# An antibody Fv against an Actinomycetota VOC family protein

The starting design was an antibody Fv modelled against a VOC family protein from Actinomycetota, with loops from both heavy chain (HC) and light chain (LC) on the target. All structures and binding effects here came from prediction, not measurement.

Target: MASFPALTHVAVTVSDLTASIEWYTRVFGAPPVLDEDEESGSYHHAVFALGGGTMFGLHAHTGAAPSGTFDERQVGLDHIAFGCTAAELEQWRSRLDELDIAHGGIKAAAYGSGLSFRDPDNIALEFFAPPG

Starting design: VH: QVQLQQSGAELVRPGTSVKVSCKASGYDLTSYYIQWIKQRPGQGLEWIGVIAAGNGVIDYNANFKGKATLTADKSSSIVYMQLSSLTSDDSAVYFCARDGSKGNTIFAYWGQGTTLTVSS VL: DVVMTQTPLSLPVSLGDQASISCSSSQSLSSGWPKSYLHWYLQKPGQSPKLLIYKVSNRASGVPDRFSGSGSGTYFTLKISRVEAEDLGVYFCSQVHLLTNTFGGGTKLEIK

Predicted starting complex, target first:
Amino acid sequence: MASFPALTHVAVTVSDLTASIEWYTRVFGAPPVLDEDEESGSYHHAVFALGGGTMFGLHAHTGAAPSGTFDERQVGLDHIAFGCTAAELEQWRSRLDELDIAHGGIKAAAYGSGLSFRDPDNIALEFFAPPG
Amino acid sequence: QVQLQQSGAELVRPGTSVKVSCKASGYDLTSYYIQWIKQRPGQGLEWIGVIAAGNGVIDYNANFKGKATLTADKSSSIVYMQLSSLTSDDSAVYFCARDGSKGNTIFAYWGQGTTLTVSS
Amino acid sequence: DVVMTQTPLSLPVSLGDQASISCSSSQSLSSGWPKSYLHWYLQKPGQSPKLLIYKVSNRASGVPDRFSGSGSGTYFTLKISRVEAEDLGVYFCSQVHLLTNTFGGGTKLEIK
């Protein structure tokens, strides 16, 4: 019996794909590795390659009007965290400041430190460092 | 416009190292991948590796791990490829290329190539 | 791990001929996620390669409509309906999965 497989990708639905691609390109520091209509035509997707082979997708669904903003209090996704070291957290805080992206500052807890911010649809994102 | 200007031809001895540069202009180096490709005389193209200066991602073809080292200097908009422990098999033209903005790793912009000759 | 095989290695033609170049892969390019893509490049003597066809069948900007690409799975074809002198050179296919690239061995299109 093989081990349970690792998470390989996450996809989020966005209201303005062009704006979100531009925003995530600045945050991720690289453009998407895939940007096209999905084979069935149900949505257009852009996929970013992250460290460790993980991928992050942006979806714009065909025929649906963009509506609503993300709210972590609704049943579903609460947030997405990107792992880093404590030293890297400071670098990411500086980077978010350079990009003029609002954030919650670095917050420490017994289980680690986090740096929370929001994408253009208010999707909750975090850089997270486990305790040193 | 988008340009990739590579450093000039190199004539070097076996066992040494060489560093090839690729100067980017006309775009923001921190938002794109730069790829490196080898072409030996009369032979095909071989992918060496990729670097994203904006996020530090670097990946290599297994055949070039330990041979090639990619680095970037964001302030000068230059990407470097260092080749170590040179042998005659390393004699080739080396290209840098910028990945396209639409994803799918399309080599839309190419440097002019740098000829490396390893001779005793 | 994908191997790309081009045929023929050399394709002698007369100007005005139709030409056909093939590229086959050791694995289906449509299996897996994200899927792999196939592109074609032309390299003229003394020049850097230039993008010709992307994602199997899309012509790059400025590429004449006498060039067409097709195929799926493991077998792909580039066709030139009427060869012109400017079309001579070496054609390469490229398989791409995420950031990883594999080139075919090349097909030299040359005068008979």

Numbering runs sequentially along each chain. Binder residues carry HC or LC, and the rest belong to the target.

HC Tyr33 lay against Ala30, Pro31 and Val33, while HC Asn55 hydrogen-bonded to the Phe28 backbone. LC Trp33 covered His9, Val47 and Met55, and LC Leu98 and LC Leu99 met Val33. Glu36 took a hydrogen bond from LC Tyr37 and a salt bridge from LC Lys55. Each mutant was compared with the baseline, the best design up to that point.

## The aromatic contacts and the Val33–Glu36 strand

HC Y33F with LC W33T made predicted binding weaker. In CDR-H1, phenylalanine kept the tyrosine's packing partners, but in CDR-L1 the small threonine lost the tryptophan's hold on His9, Val47 and Met55. That lost packing was the likelier cause, though neither mutation was tried alone.

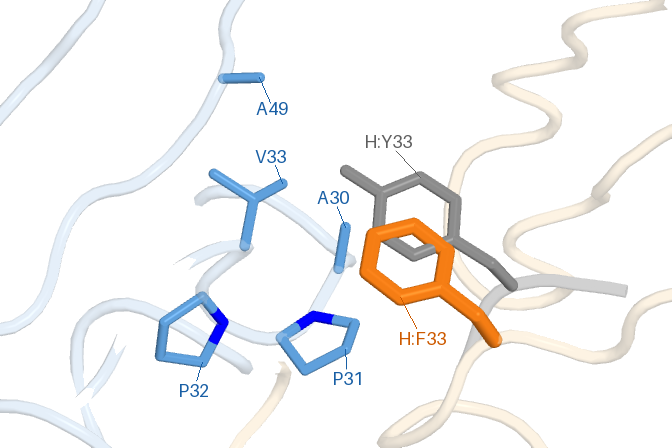
HC Y33F near target Ala30, Pro31 and Val33, with the old side chain gray, the new one orange and target residues blue. The close-ups each come from a single predicted structure, whose polar contacts are dashed; the text goes by what most predictions agree on, which may be fewer bonds.

In this model, HC T105M with LC Y37H appeared to leave the binder better at binding the target. In CDR-H3, the longer methionine packed against Val33, which threonine had only grazed. The CDR-L1 histidine kept the hydrogen bond to Glu36 without the tyrosine's packing. HC Val57 also reached Leu50, and HC Asn104 gained a backbone hydrogen bond with Pro32. Both mutations entered the baseline.

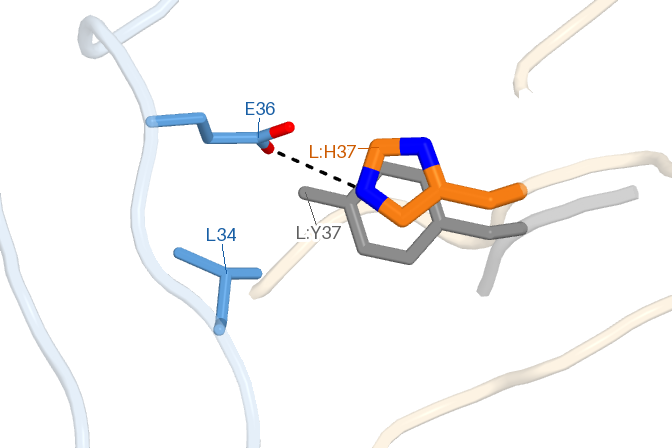
LC Y37H beside target Leu34 and Glu36.

With LC K55I, the binder appeared to bind the target about as tightly. Isoleucine gave up the CDR-L2 salt bridge to Glu36 and found no lasting partner. New packing of HC Asn55 on Phe28 and Gly29 may have compensated. The baseline kept lysine.

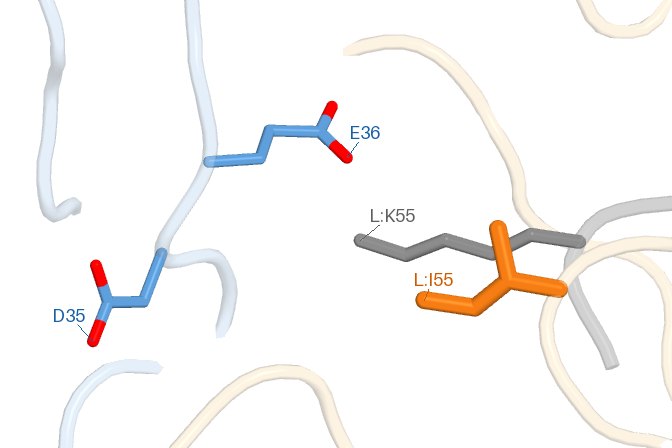
LC K55I near target Asp35 and Glu36.

The reversion HC M105T was expected to weaken binding. Threonine again scarcely reached Val33, and HC Val57 lost Leu50. Because LC His37 stayed in place, this isolated a contribution from methionine, probably its longer nonpolar reach. Methionine was retained.

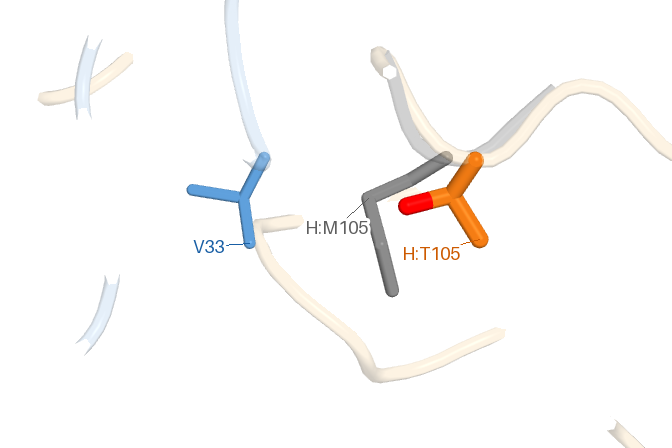
HC M105T beside target Val33.

## CDR-H2 and the Phe28–Pro31 turn

The mutant combining HC S31M, HC G54D and HC V57M was predicted to lose much of its affinity and was dropped. The binder adopted a different pose. HC Ser31 and HC Gly54 had skimmed the target around Gly29, but their larger replacements made no stable contact, and HC Met57 met Pro31 instead of Leu50. Crowding was plausible, but no single mutation could be blamed.

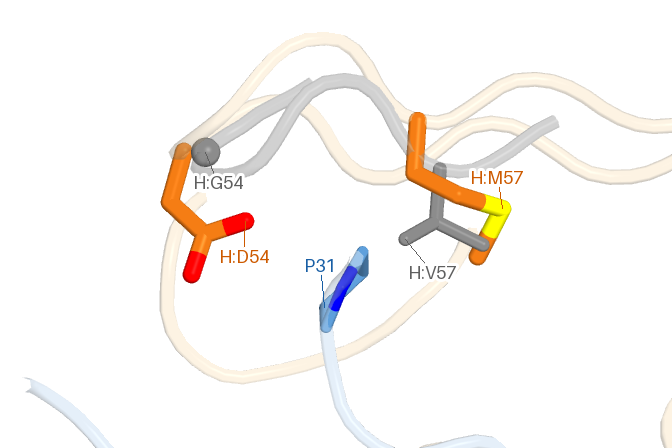
HC V57M and HC G54D near target Pro31, with the old binder laid onto the new pose.

The mutant with HC G54S, HC N55I and LC K35S was a far worse binder than the baseline in the model. HC Ser54 packed on Gly29, and LC Ser35 hydrogen-bonded to Glu39 where lysine had only brushed Glu36. HC Ile55 lay against Phe28 but could not reproduce asparagine's hydrogen bonds to the Phe28 and Ala49 backbones. The added contacts evidently did not offset the costs, and all three mutations were discarded.

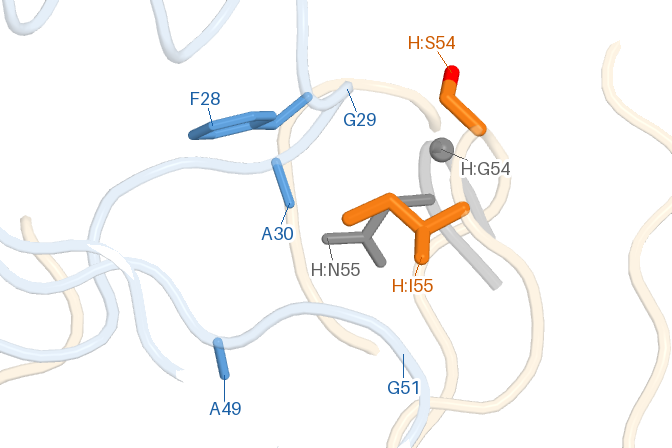
HC N55I and HC G54S near target Phe28, Gly29 and Ala49.

HC N55H alone made little difference to predicted binding. Histidine lost the same hydrogen bonds but packed against Trp92 and Arg95, and HC Ala52 and LC Pro34 gained packing too. These gains may have balanced the loss. Asparagine stayed.

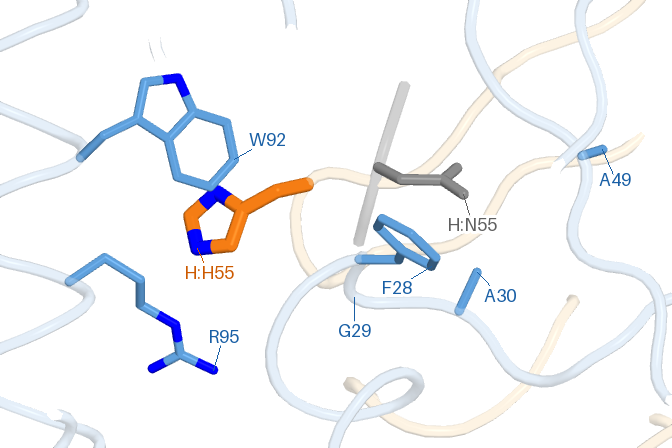
HC N55H with target Phe28, Ala49, Trp92 and Arg95.

In this model, HC N55L appeared to leave the binder worse at binding the target, so it was not kept. Leucine packed on Phe28 and Leu50, while HC Val57 lost Leu50. Nonpolar contact here seemed a poor trade for asparagine's bonds to the backbone.

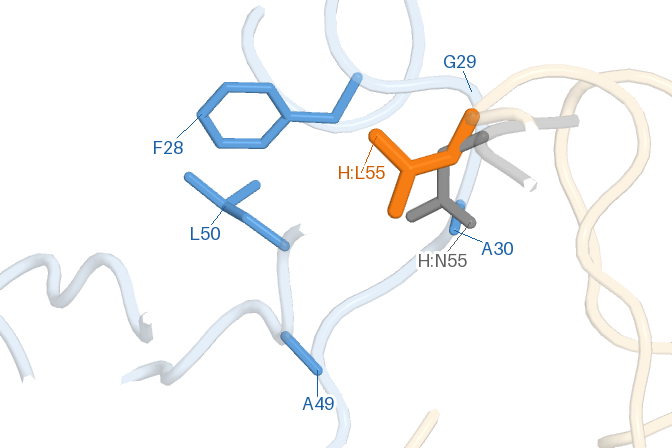
HC N55L near target Phe28, Ala49 and Leu50.

## The Pro31–Leu34 stretch

With HC Y33L and HC M105I, the binder appeared to bind far less tightly. Isoleucine still met Val33, but leucine kept only Pro31 of the tyrosine's partners, and HC Asn104 lost its backbone bond with Pro32. Losing the broad ring may have mattered most, although the pair could not be separated. Neither was kept.

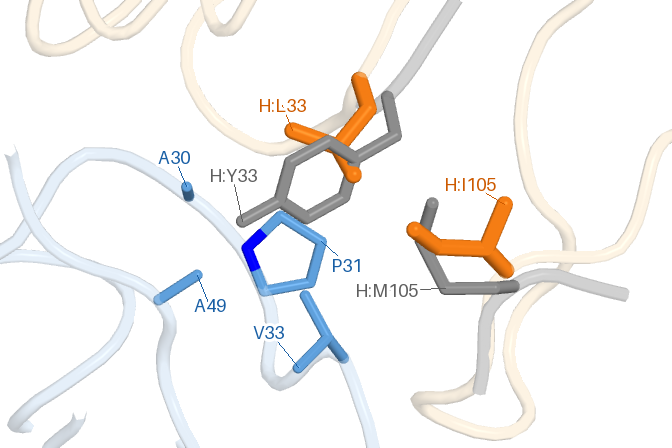
HC Y33L and HC M105I near target Ala30, Pro31 and Val33.

HC Y33K was expected to weaken binding greatly and was rejected. The model could not place this binder with confidence, so its contacts offered no explanation. A flexible, charged side chain presumably suited the nonpolar Ala30, Pro31 and Val33 patch poorly.

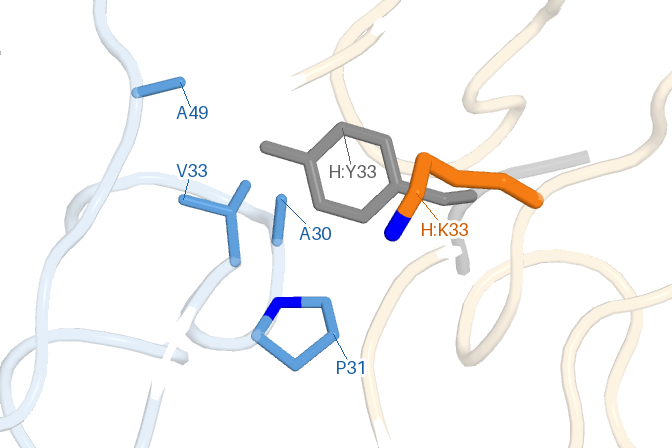
HC Y33K with target Ala30, Pro31 and Val33.

The LC P34V mutant was predicted to gain affinity and became the baseline. Valine kept proline's contact with Leu34 and added His45. Elsewhere, HC Tyr33 gained a hydrogen bond to the Pro31 backbone and HC Gly103 paired with the Leu34 backbone, while HC Asn104 lost its hold on Pro32 and Leu34. Replacing the rigid proline in CDR-L1 may have let the interface settle differently.

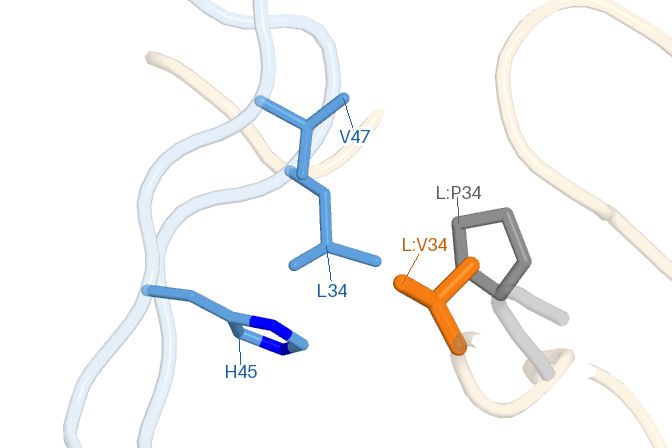
LC P34V near target Leu34, His45 and Val47.

## Around Asp35, Glu36 and Pro31

The mutant carrying HC A53P, HC G103N and HC F107I was a better predicted binder than the baseline. In CDR-H3, glycine had made backbone hydrogen bonds with Pro32, Leu34 and Asp35. Asparagine kept the one with Asp35, added another hydrogen bond to that residue, and packed on Pro32 and Asp35. The other mutated positions had no lasting target contact before or after. Asparagine was thus the most visible explanation, but indirect effects remained possible. All three were carried forward.

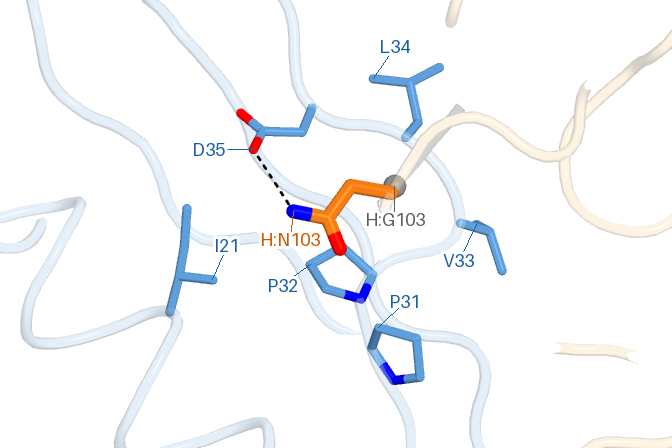
HC G103N along target Pro31 to Asp35.

LC K55V made predicted binding weaker, and lysine stayed. Valine lost the Glu36 salt bridge, and HC Asn103 lost its backbone bond with Asp35. Since isoleucine had been tolerated on an earlier baseline, the value of the charge probably depended on the surrounding contacts or on what replaced it.

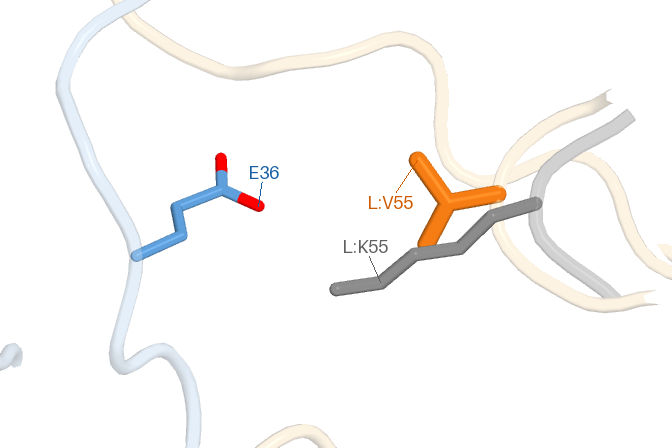
LC K55V beside target Glu36.

In this model, HC Y33S appeared to leave the binder worse at binding the target, and tyrosine was retained. Serine was apparently too short to pack on Pro31 and Val33 or to bond to the Pro31 backbone. HC Asn103 again lost its backbone bond with Asp35.

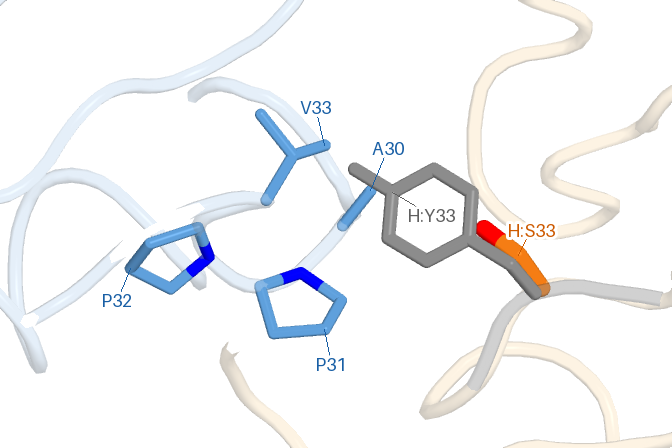
HC Y33S near target Pro31 and Val33.

## What the target favored

The best design carried HC A53P, G103N, T105M and F107I with LC P34V and Y37H. It was predicted to bind far better than the start, with a confidently modelled interface.

Final design: VH: QVQLQQSGAELVRPGTSVKVSCKASGYDLTSYYIQWIKQRPGQGLEWIGVIAPGNGVIDYNANFKGKATLTADKSSSIVYMQLSSLTSDDSAVYFCARDGSKNNMIIAYWGQGTTLTVSS VL: DVVMTQTPLSLPVSLGDQASISCSSSQSLSSGWVKSHLHWYLQKPGQSPKLLIYKVSNRASGVPDRFSGSGSGTYFTLKISRVEAEDLGVYFCSQVHLLTNTFGGGTKLEIK

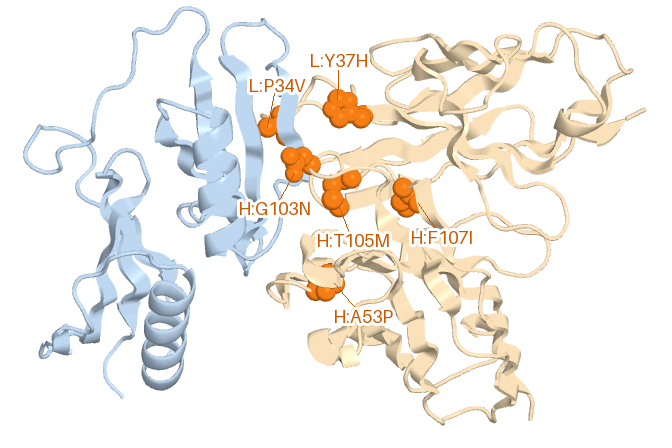
The final complex, with the target pale blue, the binder pale orange and side chains that differ from the start as orange spheres.

The predictions favored nonpolar cover around target Val33, supplied by HC Tyr33, the long HC Met105, LC Leu98 and LC Leu99. They also favored the large LC Trp33 over His9, Val47 and Met55, and LC Val34 against Leu34 and His45.

Polar partners suited the edges: HC Asn55 at the Phe28 backbone, HC Asn103 at Asp35, and LC His37 and LC Lys55 at Glu36. Histidine at HC 55 and isoleucine at LC 55 were tolerated without gain.

The predictions argued against small or charged replacements for HC Tyr33, threonine at HC 105, leucine at HC 55 and valine at LC 55. Shrinking LC Trp33 and enlarging HC Gly54 also looked risky, though both were tried only in combination.